# Editing a minibinder against a nuclear transport factor 2 family protein

The target was a nuclear transport factor 2 family protein from Actinomycetota.

Target sequence: MAKEHPNVMIAREGFEAFEKGDMGWMDEHLSDDVVWHVGGNSKWAGAYEGKAKVLDMFVRQTQAMGSSPDVDIHDILGNDEHVVTLGTARATGPDGSSAEWKYVQVFHIKDGKAVEVWGMAENDAAVDPFLDRLPG

Starting minibinder: GRPPPRTKMDDEDIAKLRELADELVDASPDAVLAAADRFARENGLAPSQIVSTRRVLDLLWILARRRAAQ

Computed backbone of the complex, before any changes:
Amino acid sequence: MAKEHPNVMIAREGFEAFEKGDMGWMDEHLSDDVVWHVGGNSKWAGAYEGKAKVLDMFVRQTQAMGSSPDVDIHDILGNDEHVVTLGTARATGPDGSSAEWKYVQVFHIKDGKAVEVWGMAENDAAVDPFLDRLPG
Amino acid sequence: GRPPPRTKMDDEDIAKLRELADELVDASPDAVLAAADRFARENGLAPSQIVSTRRVLDLLWILARRRAAQ
Repeated sequence: MAKEHPNVMIAREGFEAFEKGDMGWMDEHLSDDVVWHVGGNSKWAGAYEGKAKVLDMFVRQTQAMGSSPDVDIHDILGNDEHVVTLGTARATGPDGSSAEWKYVQVFHIKDGKAVEVWGMAENDAAVDPFLDRLPG
Repeated sequence: GRPPPRTKMDDEDIAKLRELADELVDASPDAVLAAADRFARENGLAPSQIVSTRRVLDLLWILARRRAAQ
């Protein structure tokens, strides 16, 4: 059995670091020119262009929530050009509201760094109202 | 009695964390994470906010280092 693809291993390590609050792995593996697409139709939706803007978006999103988001990774698949993560995300707002949704996140990889990312929920209608109620 | 631990970082917390990130610009990543844990404890943030505090300080620290490298 061949080893897990290096890009999949990088992504797995990134999720492990994220769970601990260590954002250094993400900083190392995002291109300076990355574009991060937040799907759906909430006030958070859209393209965040450039690593500084993406990191700032994560600051604001993290401040807005009542607890750290929880992510159950079902699978991580990938090759030289893409990594796809499949899972369930859970988040709680500071007002005690919560959401749980199935999601897909796609990373386009060049030279070991993500140059574009798409985050997509199975059902935006299950998630968008929660995201719209977050402060910020 | 004591006020209950806070379950949300407010704008004052973010401002303090930004100042702390600037102070730590030359620190190790481990020192930054330890500083986040200390910040959460000393500022009355609930245990549920420890990971969020680490993320915010680490992100602000990364942004501070990027500005310093310009």

All structures and binding outcomes here are computed predictions, with no affinity measurements behind them.

## Candidate 1

L59S + R66E was expected to reduce affinity sharply. Both edits lay in the binder's third helix, where L59 had nestled among target M23, L55, F58 and V59, and R66 had formed a salt bridge with target D32. The model could not place the variant reliably. Plausibly, serine left a hydrophobic patch uncovered while glutamate faced a like charge.

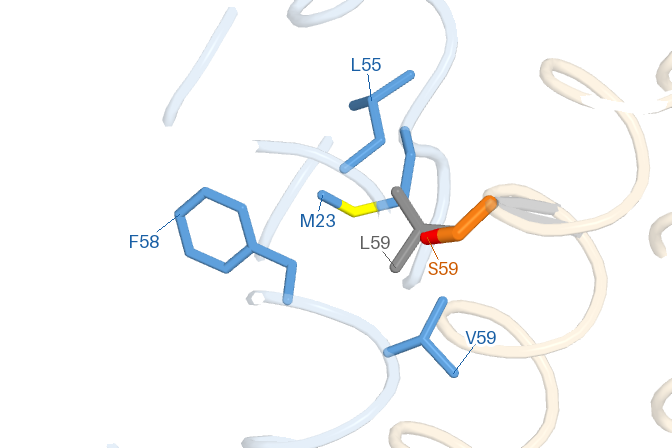
L59S laid onto the earlier pose beside target M23, L55, F58 and V59, with the old side chain gray, the new one orange and target residues blue. Here and below, any dashes link polar atoms that lie close in one sampled model; the discussion ignores those that don't recur across predictions.

## Candidate 2

K8R + R55E ranked far worse, with no dependable binding mode. Binder K8, in a loop, had rested against target P94. On the third helix, R55 had hydrogen-bonded to target S68 and the F18 backbone while lying along F18, G21 and M23. Reversing that charge seemed the likelier culprit, since lysine to arginine is conservative.

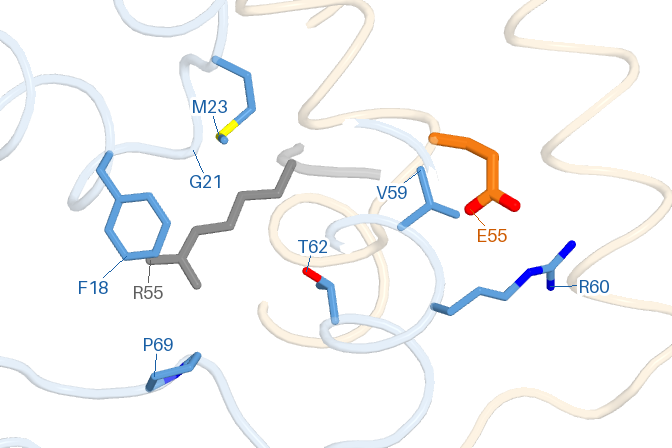
R55E laid onto the earlier pose, with target F18, G21, M23, V59, R60, T62 and P69.

## Candidate 3

For R54Y + L59F + I62H, the predicted effect was strongly negative. On the third helix, binder R54 had hydrogen-bonded to the backbone of target K20, and I62 had sat against target M23, D27 and L55, extending the patch covered by L59. No convincing complex emerged, perhaps because rigid rings fitted poorly where aliphatic chains had been.

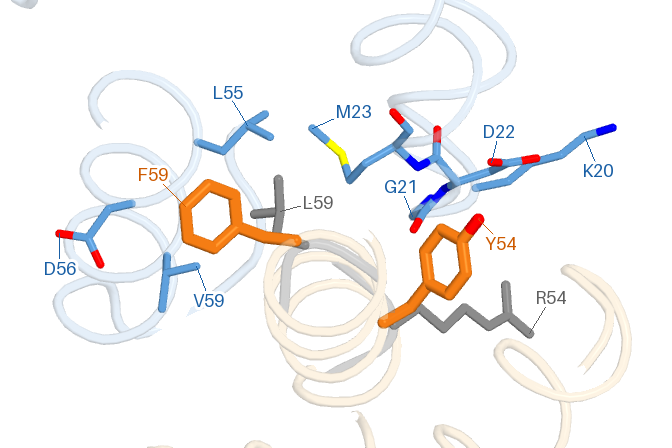
L59F and R54Y laid onto the earlier pose, with target K20, G21, D22, M23, L55, D56 and V59.

## Candidate 4

V56F + I62M was far less likely to bind, by the model, and its placement was uncertain. Binder V56, also on the third helix, had touched target T62. Both replacements were hydrophobic, suggesting that shape mattered too: phenylalanine may have crowded the interface, and methionine lacks isoleucine's branching.

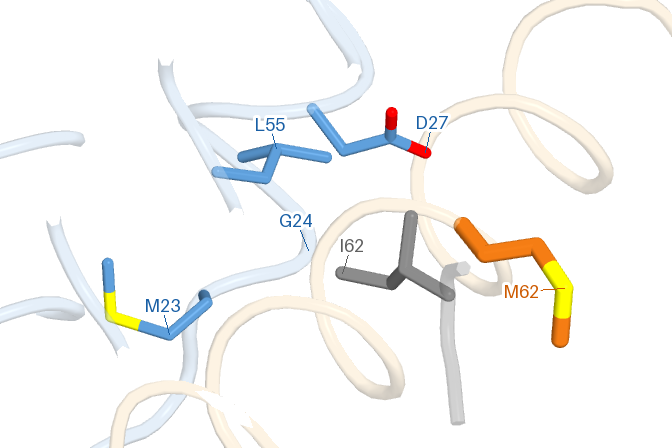
I62M laid onto the earlier pose, with target M23, G24, D27 and L55.

## Candidate 5

M9E + I62V was computed to be highly unfavorable, again without a trustworthy pose. Binder M9, in the loop before the first helix, had only grazed target T62 and Q63. Adding charge there could have been costly, as could shortening the side chain that covered target M23 and L55. The starting design remained the parent sequence.

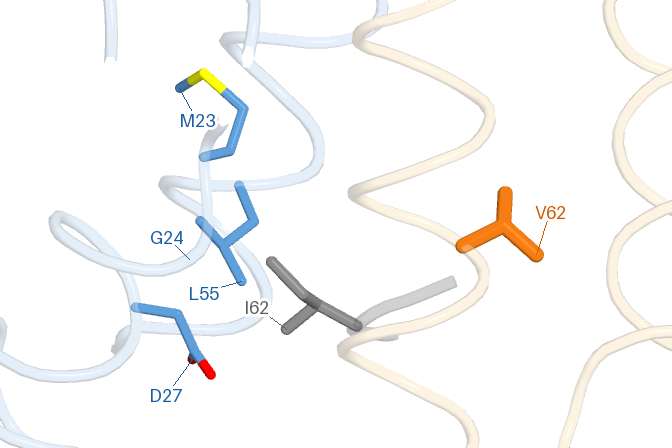
I62V laid onto the earlier pose, with target M23, G24, D27 and L55.

## Candidate 6

M9I + Q49M + A69R was expected to enhance affinity greatly. Binder I9 settled against target Q63 and made a backbone hydrogen bond to it. On the third helix, M49 exchanged glutamine's hydrogen bond to the target G66 backbone for nonpolar contact with G66 and S67. Position 69 had no lasting target contact before or after.

Closer packing may have outweighed the loss of binder K8's contact with target P94 and binder D58's bond to the target G24 backbone, though no edit was isolated. This became the parent sequence.

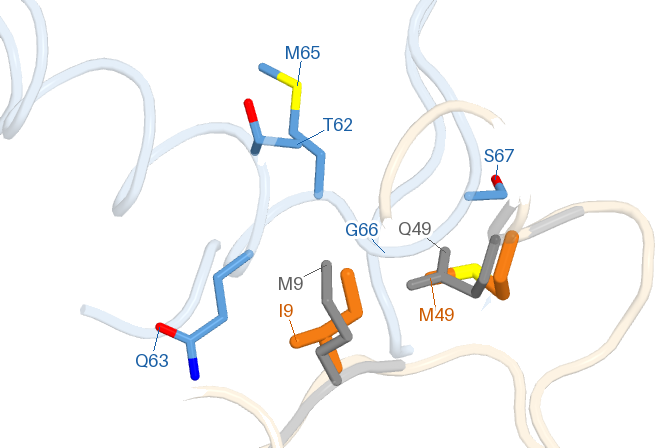
Q49M and M9I, with target T62, Q63, M65, G66 and S67.

## Candidate 7

R65K + R66M ranked better. Near the end of the third helix, binder K65 formed a salt bridge with target D27, where arginine had made no persistent contact. M66 gave up the bridge to target D32 but lay against target K51 and A52, removing a positive charge from beside K51. Either change could have helped, even as binder I9 loosened against target Q63 and binder V51 and S52 lost contacts with target S68. Both edits joined the parent sequence.

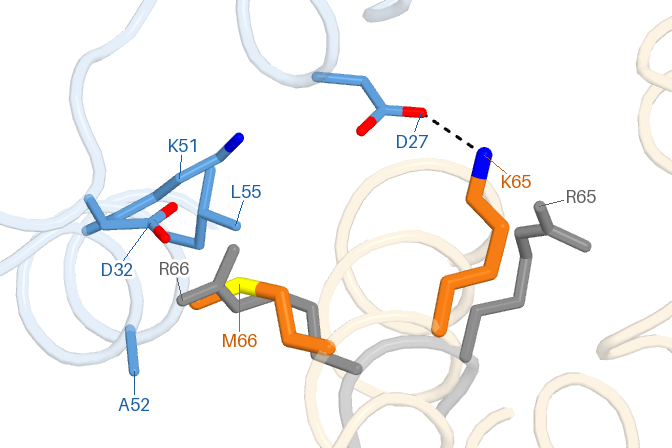
R66M and R65K, with target D27, D32, K51, A52 and L55.

## Candidate 8

The predicted effect of I14H + V51R was heavily negative, leaving no credible arrangement of the chains. Binder I14, on the first helix, had leaned on target Q63, and V51, on the third, on target K20. Histidine made the first contact more polar, and arginine may have been repelled by the lysine.

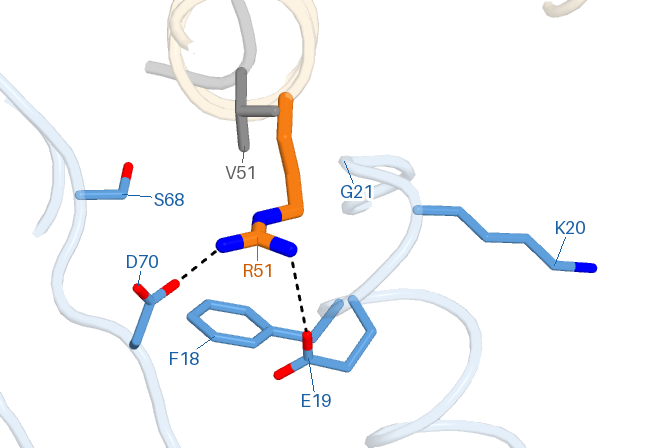
V51R, with target F18, E19, K20, G21, S68 and D70.

## Candidate 9

By the model, M49V + R54F was much less likely to bind, and its pose was unresolved. Valine may have been too short to follow binder M49 across target G66 and S67. Phenylalanine, like the earlier tyrosine, removed the guanidinium group with which R54 could bond to the target K20 backbone.

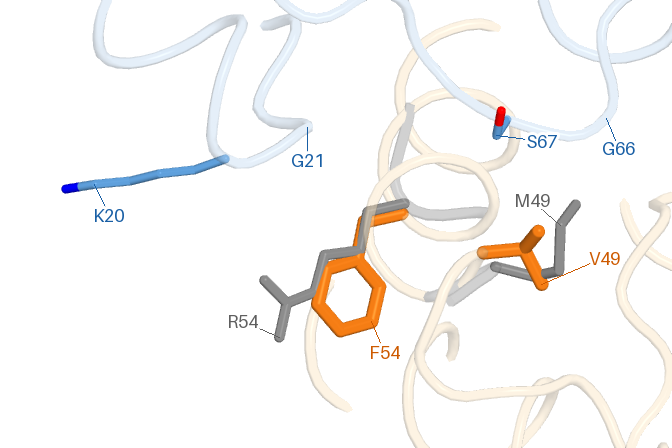
R54F and M49V, with target K20, G21, G66 and S67.

## Candidate 10

R55Q + L59E was expected to reduce affinity severely. The binder shifted, and neither new residue held on to the target. Binder I9 and D11 also lost their hydrogen bonds to target Q63, and binder M49 left target G66. Glutamate was presumably ill suited to the nonpolar surface of target M23, F58 and V59, while glutamine lacked arginine's reach toward the target F18 backbone.

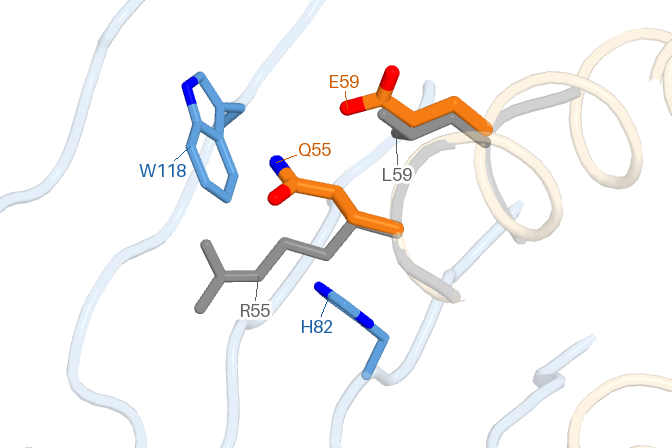
R55Q and L59E, with the old binder laid onto the new pose and target H82 and W118 drawn.

## Candidate 11

I14V + K65M was computed to be very unfavorable. Binder V14 still touched target Q63, but M65 lost the salt bridge to target D27, and binder S52 lost a hydrogen bond to the target G66 backbone. These modest changes did not readily explain so large a drop.

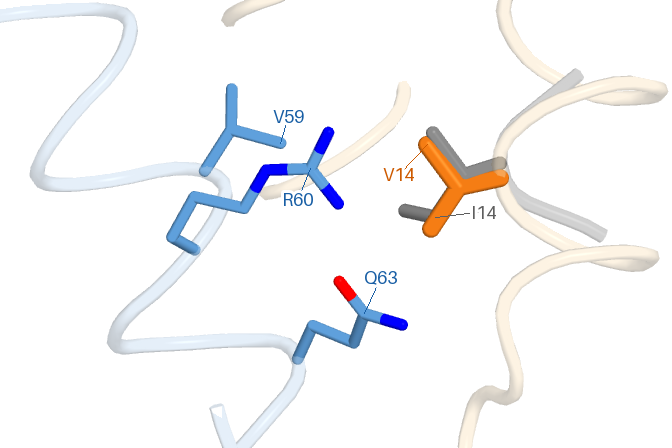
I14V, with target V59, R60 and Q63.

## Candidate 12

With V51P + D58Q, the predicted effect was neutral. Binder P51 only brushed target S68, whereas valine had contacted target K20. Midway along the third helix, Q58 kept aspartate's hydrogen bond to the target M23 backbone and rested against target D22 without a like charge. Binder L33 and R55 gained contacts with target G21 and S68, respectively, while binder S52 lost its bond to target G66. Gains and losses may have cancelled, and the parent sequence stayed.

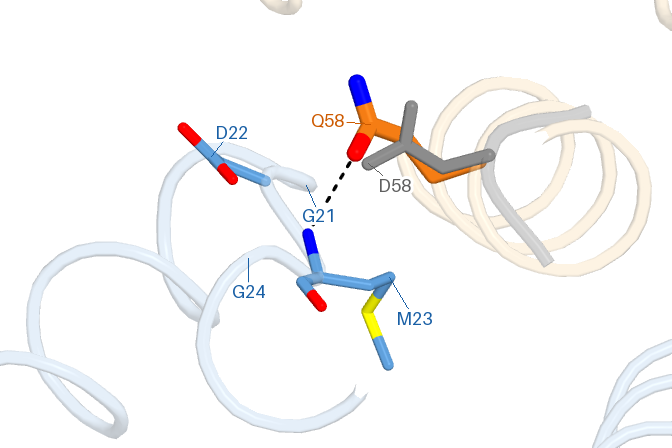
D58Q, with target G21, D22, M23 and G24.

## Candidate 13

I9N + V56Q + L60M ranked much worse. Binder Q56 kept contact with target T62 and added a hydrogen bond to the target V59 backbone, while M60 touched target V59 as leucine had. However, N9 disengaged, and binder D11 and S52 lost their bonds to target Q63 and G66. The new hydrogen bond apparently could not offset a looser hold on this region.

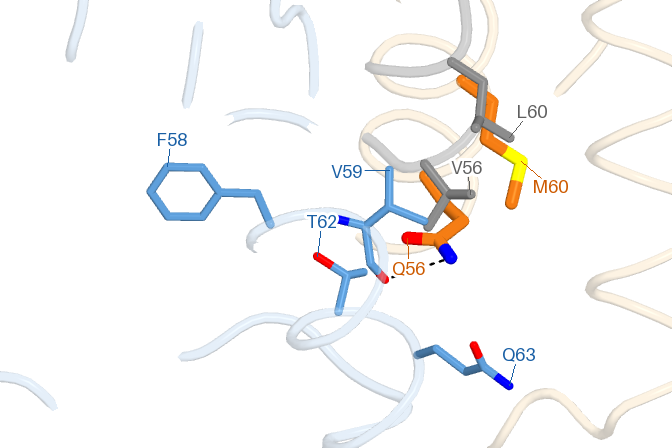
V56Q and L60M, with target F58, V59, T62 and Q63.

## Candidate 14

S52A + M66L was computed to be unfavorable. Binder A52 touched target S67 but had no hydroxyl to bond with the target G66 backbone. L66 met target K51 and A52 just as methionine had. The missing hydroxyl was the more visible change, though a poorer leucine fit remained possible.

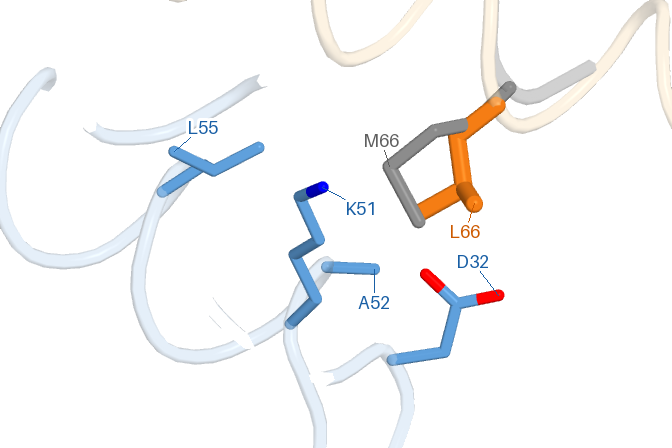
M66L, with target D32, K51, A52 and L55.

## Candidate 15

T53V + D58Y was more likely to bind, by the model. Binder D58 had sat close to the like charge of target D22. Tyrosine instead hydrogen-bonded to D22 and spread across target D22, M23 and G24, a plausible benefit, although the bond to the M23 backbone disappeared. Position 53 stayed clear of the target but could have stabilized the binder.

Elsewhere, binder K8 regained target P94, and binder I9 switched its backbone bond from target Q63 to G66. Binder M49 and S52 let go of G66, with S52 settling against target S67. This became the parent sequence.

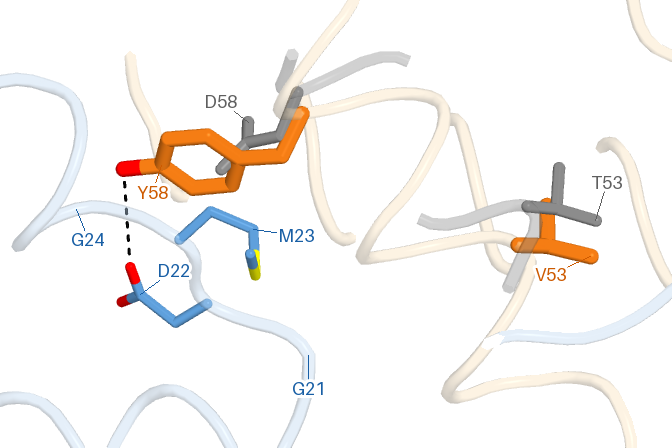
D58Y and T53V, with target G21, D22, M23 and G24.

## Candidate 16

D11N + K65D left predicted affinity about the same, and neither edit was kept. On the first helix, binder N11 preserved aspartate's hydrogen bond to target Q63. D65 lost the salt bridge to target D27, suggesting that this bridge was dispensable. In hindsight, that pointed toward R66M in candidate 7 and I14V in candidate 11, without isolating either.

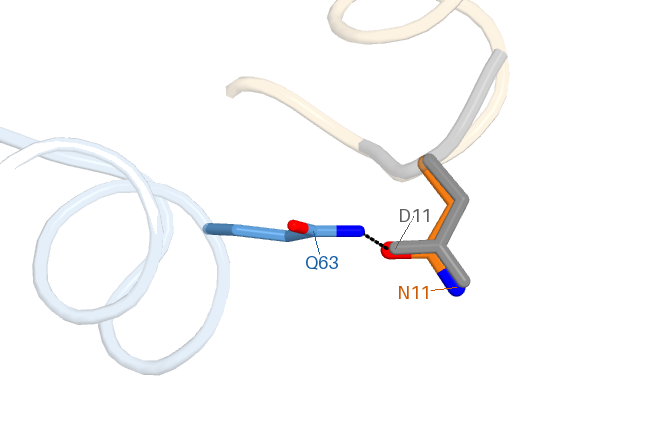
D11N, with target Q63.

## The final design

Candidate 15 was the best overall, carrying M9I + Q49M + T53V + D58Y + R65K + R66M + A69R. It ranked far better than the start, with a confidently predicted interface.

Final sequence: GRPPPRTKIDDEDIAKLRELADELVDASPDAVLAAADRFARENGLAPSMIVSVRRVLYLLWILAKMRARQ

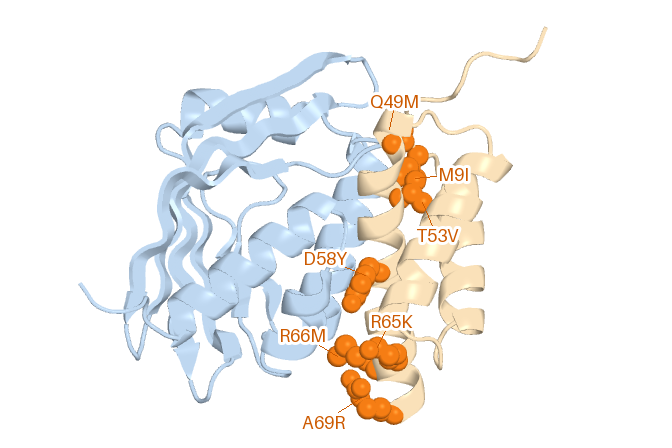
The final complex, with the target pale blue, the binder pale orange and side chains differing from the start as orange spheres.

## What this target wants

The predictions favored a hydrophobic face on the binder's third helix, with V56, L59, L60, I62 and L63 covering target M23, M26, A52, L55, F58, V59 and T62. Beside it, binder R54 and R55 bonded to the target backbone at K20 and F18, and R55 finally also reached target S68, P69 and D70. Every candidate altering binder 54, 55, 56, 59 or 62 ranked far worse, though always with accompanying edits.

Around that core, the model preferred binder Y58 beside target D22, M66 beside target K51, M49 and S52 along target S67 and S68, and isoleucines at binder 9 and 14 near target G66 and Q63. Binder 11 accepted either aspartate or asparagine as a hydrogen-bonding partner, and the charge at binder 65 appeared optional. The predictions argued against polar or bulky replacements in the hydrophobic face, removing either central arginine, and placing like charges beside target D22, K20 or K51.